# A nanobody interface on a DUF4326 domain-containing protein

The surface that the nanobody covers on its target, a DUF4326 domain-containing protein, is made of helical segments and the loops beside them. It mixes aromatic and aliphatic side chains with polar and charged ones. All structures and binding effects described here are computed, not measured.

Target sequence: MSERVQLRRARGWRKPEHTIIVSRPSRWGNPYPVRVYGRNQALRLYAEHLRQHPHVCSAIREELAGRNLACWCRLDEPCHADLLLCVARGIPLDALLDKPGEDEV

Starting nanobody: QVQLVESGGGLVQAGGSLRLSCAASGFTFRDRHMAWFRRAPGKEREFVAAINPSGRTTFYTDSVKGRFTISRDHAKNTVSLQMNSLRPEDTAVYYCATHRTGSDDVYWGQGTRVTVSA

Folding the sequences together gives this model.
Amino acid sequence: MSERVQLRRARGWRKPEHTIIVSRPSRWGNPYPVRVYGRNQALRLYAEHLRQHPHVCSAIREELAGRNLACWCRLDEPCHADLLLCVARGIPLDALLDKPGEDEV
Amino acid sequence: QVQLVESGGGLVQAGGSLRLSCAASGFTFRDRHMAWFRRAPGKEREFVAAINPSGRTTFYTDSVKGRFTISRDHAKNTVSLQMNSLRPEDTAVYYCATHRTGSDDVYWGQGTRVTVSA
């Protein structure tokens, strides 16, 4: 099953096989920086972008399905890679965004 | 150098409307995300609305949806916030902000004060 991978700067760390880097400056990077908007708002903005741009969602399903997605975010935090995984799997984005405790900036 | 100048704030009664404007200079406007934030007295700055470079994607915090409209004018290098059905809790200094796609480099305006009386 595809999953998130946390990028590491540690000496000797290697990106796993079948893994795509989705952090900036990759085309898959979140256009809404967490430092500007806060984590919840950055994710909500990206989710809305995906809803309005079906061609982006099609590209995600074509290129990222079946792949692990690597980003700098800690695995215990919400990340735009979670949205990419949902789109690639066909899971509704609302499952990640409607949780009551996720609206802090 | 990047400059953002907000205008259009003022005193308005609850239920009224104001239109804020943010004039941008010193950068390529058409390639920038534009956003409005606000800071109420004694509170931290909070997100209000955002618009992407093309103007086709907009987002609003839940408390202003249906009442506020963000728009941009590439010919005038301005972003606007139309604020309708204003409530006393909308009282704040409103700030314009800009950044490039995916950039942590954020530029802020000086703010314009909006006061909504009951």

Numbering runs sequentially along each chain and follows no antibody scheme. Each candidate is made from, and compared with, the parent sequence, meaning the best design so far.

## The binding loops

The first candidate pairs H33L in CDR1 with A50M in CDR2, and the verdict is a predicted loss. Both edits add hydrophobic side chains, but neither this candidate nor the parent sequence docks reliably, so contacts cannot explain the result.

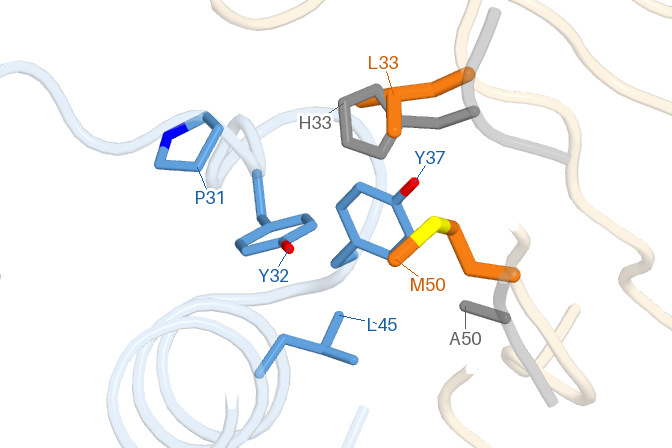
H33L and A50M, with old side chains in gray, new ones in orange, and target Pro31, Tyr32, Tyr37 and Leu45 in blue. The close-ups each come from a single predicted structure, whose polar contacts are dashed; the text counts only contacts that most of the models share.

Introducing H99Y and T101P into CDR3 brings a decline in modelled binding. Tyrosine enlarges one side chain and proline restricts the backbone, but the binding mode stays uncertain and the two effects cannot be separated.

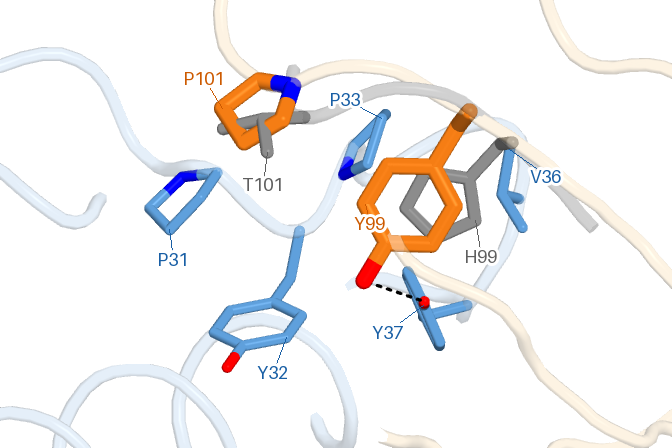
H99Y and T101P with target Pro31, Tyr32, Pro33, Val36 and Tyr37.

There is reason to expect that H99F weakens binding. Phenylalanine keeps a ring but gives up histidine's hydrogen-bonding nitrogens; no dependable complex shows whether that matters here.

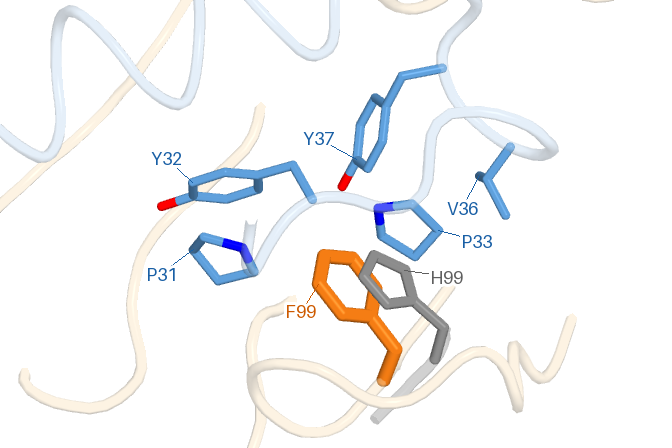
H99F with target Pro31, Tyr32, Pro33, Val36 and Tyr37.

According to the prediction, F59W in CDR2 makes the binder worse at holding the target. The larger ring leaves the nanobody's placement unresolved, and the cause with it.

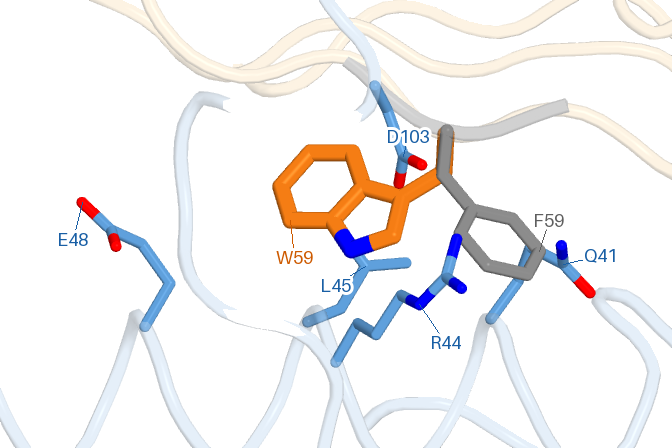
F59W, with the old binder laid onto the new pose, beside target Gln41, Arg44, Leu45 and Glu48.

For T101M in CDR3, the computed verdict is a loss. A short, polar side chain becomes long and hydrophobic, again without trustworthy contacts to interpret.

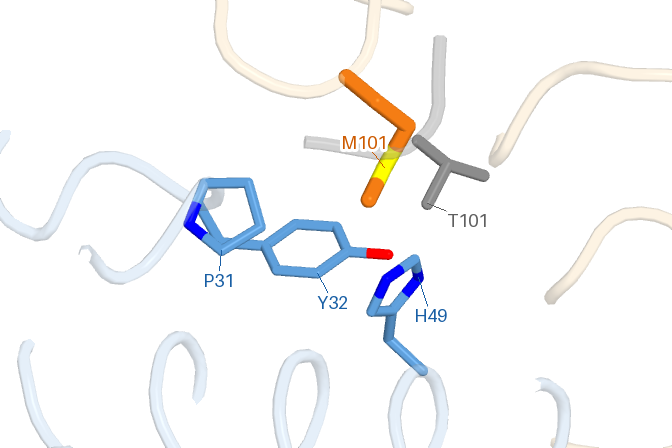
T101M, with the old binder laid onto the new pose, beside target Pro31, Tyr32 and His49.

Introducing S54D into CDR2 brings a large improvement in predicted binding. The nanobody now adopts a well-defined position, although its new aspartate only grazes target His53. A carboxylate may be favorable near that histidine, but so slight a contact hardly explains the size of the gain. S54D is carried forward.

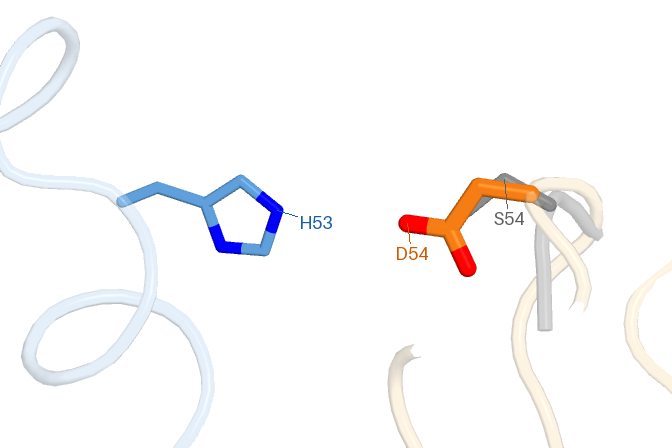
S54D with target His53.

## CDR3 and the neighboring loops

H99Y, now on its own, can be expected to make binding weaker. Binder His99 rests against target Pro33 and Tyr37 and hydrogen-bonds to the latter. Tyrosine keeps these interactions and also reaches target Val36, yet the main-chain hydrogen bond between binder Gly102 and target Pro31 disappears. The longer side chain probably nudges CDR3 out of register.

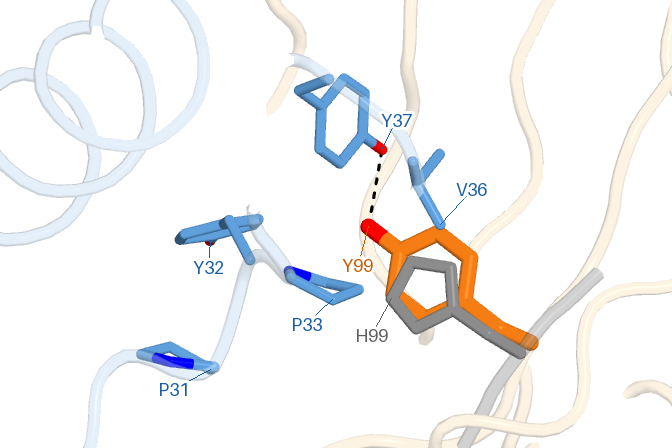
H99Y with target Pro31, Tyr32, Pro33, Val36 and Tyr37.

The prediction is that F29L in CDR1 gives the binder a better hold. Neither side chain makes lasting contact with the target, but binder Ala35 now settles against target Tyr37. This suggests an indirect effect, in which the smaller leucine alters how CDR1 sits. F29L joins the parent sequence.

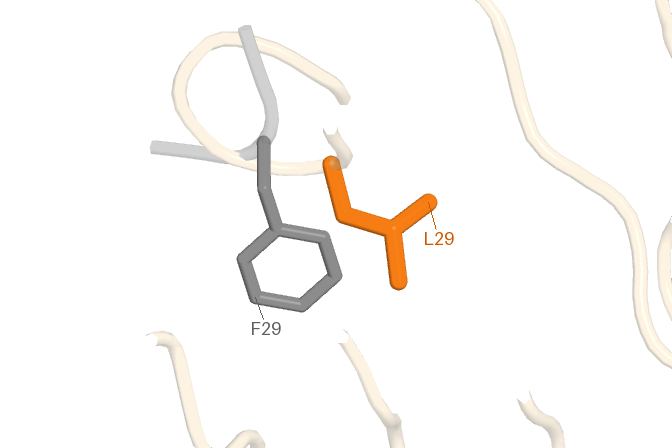
F29L, with no target residue close enough to be drawn.

The verdict on D104W in CDR3 is a large predicted loss. Binder Asp104 forms a salt bridge with target Arg24 and lies against target Arg35, whereas tryptophan merely brushes both. Binder Phe37 gains contact with target Val36, but the backbone of binder Thr58 loses its hydrogen bond to target Gln52. The bulky indole seems to suit the arginines poorly and to disturb the interface as far away as CDR2.

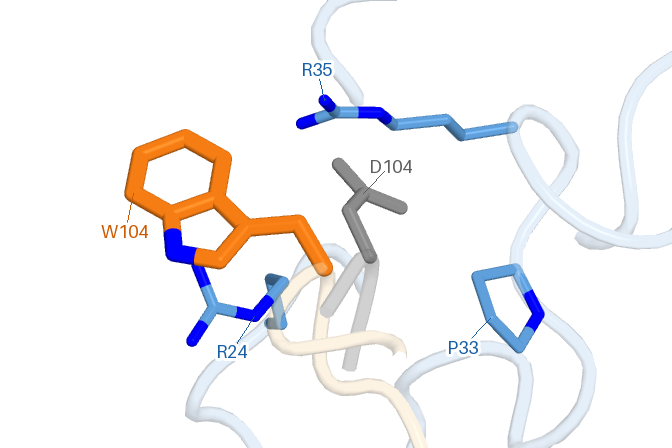
D104W with target Arg24, Pro33 and Arg35.

Introducing D54H into CDR2 lowers modelled binding. The aspartate's light contact with target His53 is lost. Since aspartate outperforms both serine and histidine here, its negative charge may be the useful feature.

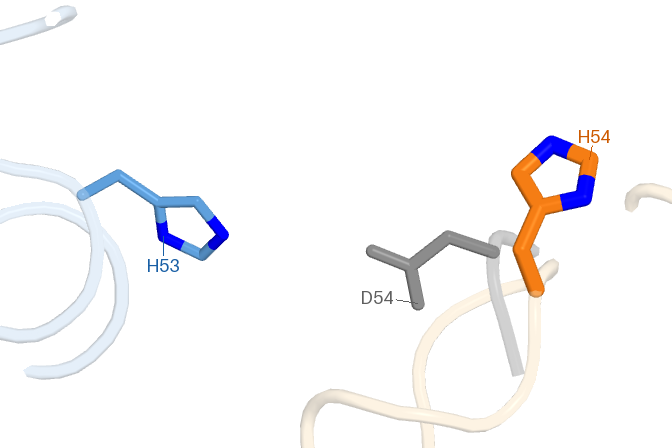
D54H with target His53.

There is reason to expect much weaker binding from H99W. Binder His99 fits against target Pro33, Val36 and Tyr37, and with tryptophan in its place the complex is no longer reliably defined. As with phenylalanine and tyrosine, the side chain may simply be too large for this site.

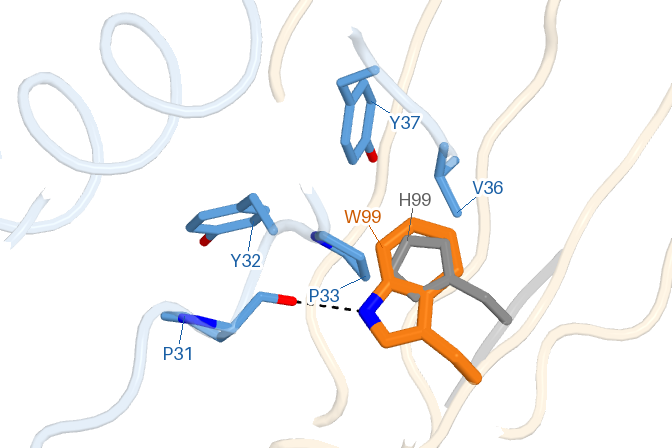
H99W with target Pro31, Tyr32, Pro33, Val36 and Tyr37.

According to the prediction, M34V in CDR1 together with V106A in CDR3 improves the binder's hold. Binder residue 34 has no persistent target contact in either form. Alanine at position 106 largely withdraws from target Val36, while Phe37 of the binder's framework comes to rest on that valine. The shorter side chain may make room for the ring, but neither edit can be credited alone. Both are carried forward.

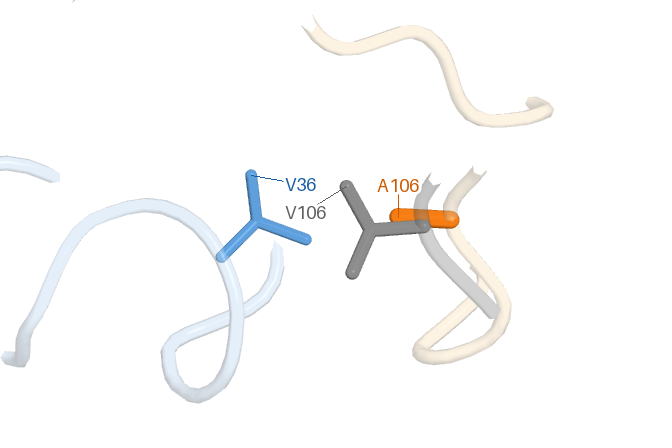
V106A with target Val36.

For D104N, the computed verdict is neutral. Asparagine gives up the salt bridge to target Arg24 but still lies against target Arg35. Set beside the tryptophan result, this suggests that a compact, polar side chain matters more than charge. The parent sequence retains Asp104.

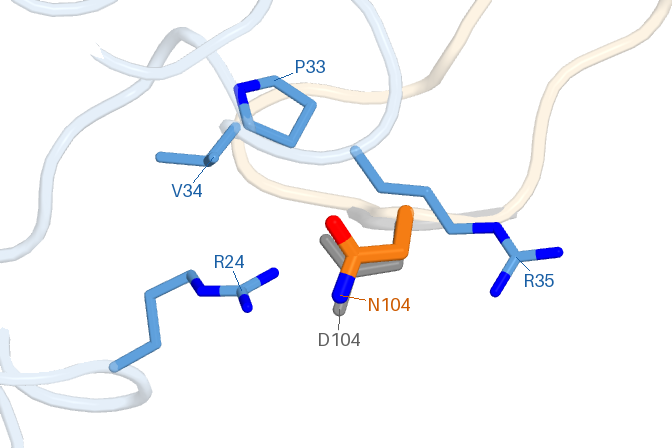
D104N with target Arg24, Pro33, Val34 and Arg35.

## The surface around target Tyr32 and Tyr37

Introducing F59L into CDR2 brings a steep decline in predicted binding. Binder Phe59 spans target Tyr32, Leu45, Glu48 and His49. Leucine no longer reaches that histidine, and binder Asn52 loses its hydrogen bonds to target Tyr32 and His49. Filling this patch apparently helps keep the neighboring polar groups aligned.

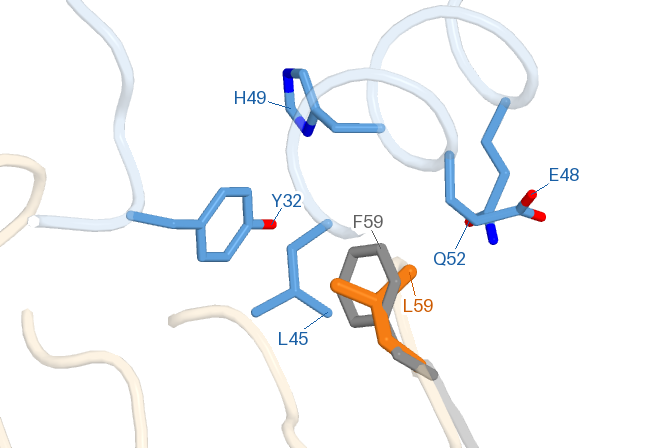
F59L with target Tyr32, Leu45, Glu48, His49 and Gln52.

The pair H33L and D104Q is expected to make binding far weaker. In the parent sequence, binder His33 leans on target Tyr32, while binder Asp104 engages target Arg24 and Arg35. The candidate has no dependable placement, so the damage could come from removing the ring, from lengthening and neutralizing residue 104, or from both.

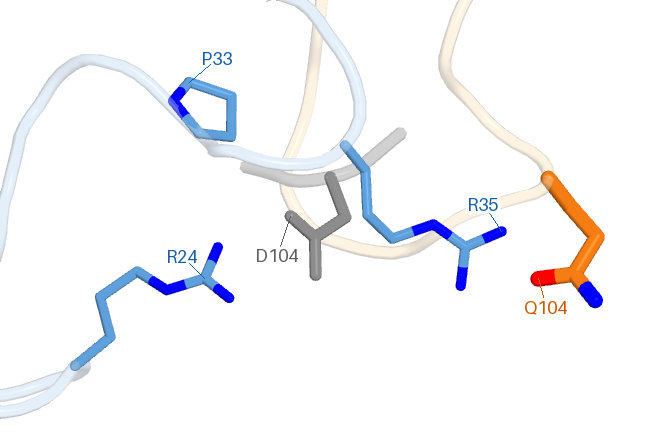
D104Q, with the variant laid onto the earlier design's pose, beside target Arg24, Pro33 and Arg35.

By the prediction, F59M leaves the binder about as good at holding the target as before. Methionine touches the same target residues as phenylalanine, including the His49 that leucine misses. Reach and fit thus appear more important than aromaticity, which agrees with the earlier loss from the bulkier tryptophan. The parent sequence keeps Phe59.

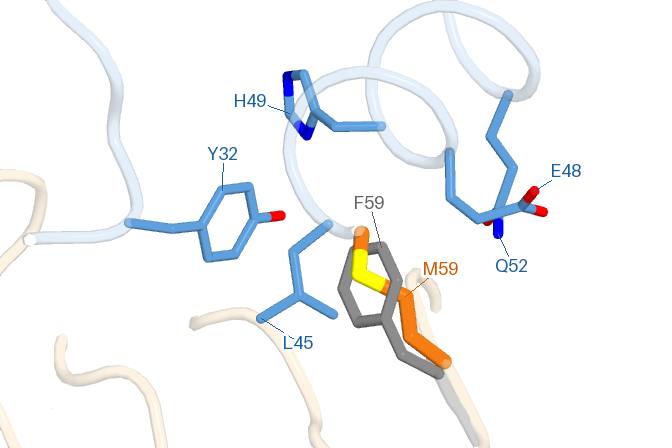
F59M with target Tyr32, Leu45, Glu48, His49 and Gln52.

The modelled verdict on S103M in CDR3 is neutral. Serine only skims target Arg24, Pro33 and Val36, and methionine skims the proline alone. The added hydrophobic length seems to find nothing to bury itself against, and the edit is not kept.

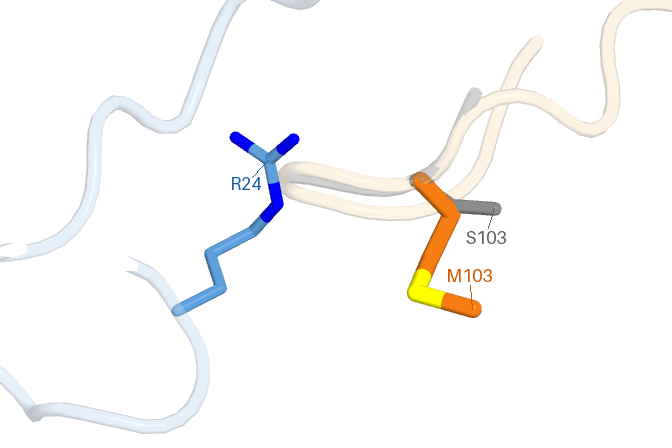
S103M with target Arg24.

Introducing A35Y into CDR1 and H99L into CDR3 brings a sharp decline in computed binding. Both original residues contact target Tyr37, but the candidate docks differently. Binder Tyr35 meets target Ile91 and hydrogen-bonds to the backbone of target Ala95, while binder Leu99 lies on target Cys86. Crowding at binder position 35 or loss of the histidine's fit and hydrogen bond could each spoil the original site. Neither edit is retained.

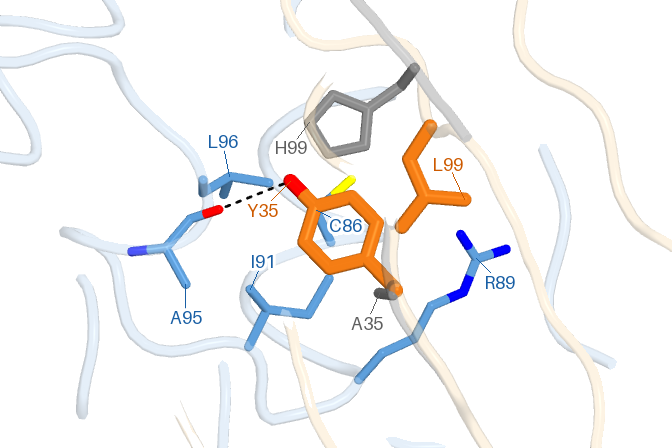
A35Y and H99L, with the old binder laid onto the new pose, beside target Cys86, Arg89, Ile91, Ala95 and Leu96.

## The interface as a whole

The best design carries F29L, M34V, S54D and V106A. It is predicted to bind far better than the starting nanobody, through a confidently modelled interface.

Final sequence: QVQLVESGGGLVQAGGSLRLSCAASGFTLRDRHVAWFRRAPGKEREFVAAINPDGRTTFYTDSVKGRFTISRDHAKNTVSLQMNSLRPEDTAVYYCATHRTGSDDAYWGQGTRVTVSA

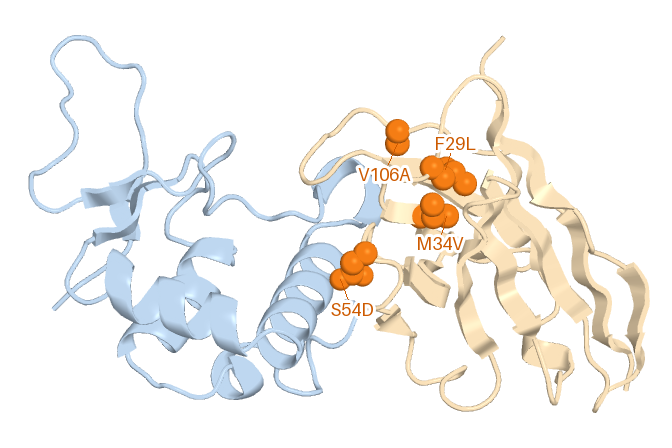
The final complex, with the target in pale blue, the binder in pale orange and side chains that differ from the start as orange spheres.

The predictions favor a binder that fits closely around the target's Tyr37 and Tyr32. Target Tyr37 is surrounded by the binder's small Ala35, its framework rings Phe37 and Phe47, and its His99, a compact ring that both packs and hydrogen-bonds. Target Tyr32 is met by binder His33 and Asn52 and by a hydrophobic residue at position 59, either phenylalanine or methionine, that also reaches target His49.

Around this core, binder Thr57 and the backbone of Thr58 hydrogen-bond to target His53 and Gln52, respectively. Binder Thr101 rests on target Pro31, and the backbone of binder Gly102 bonds to that proline and to target Arg24. On the binder, the predictions also favor aspartate at 54, aspartate or asparagine at 104, leucine at 29, and Val34 with Ala106 as a pair, while position 103 accepts serine or methionine. They disfavor larger rings at 99, tryptophan at 104, leucine or tryptophan at 59, and the paired edits that replace His33 or Ala35.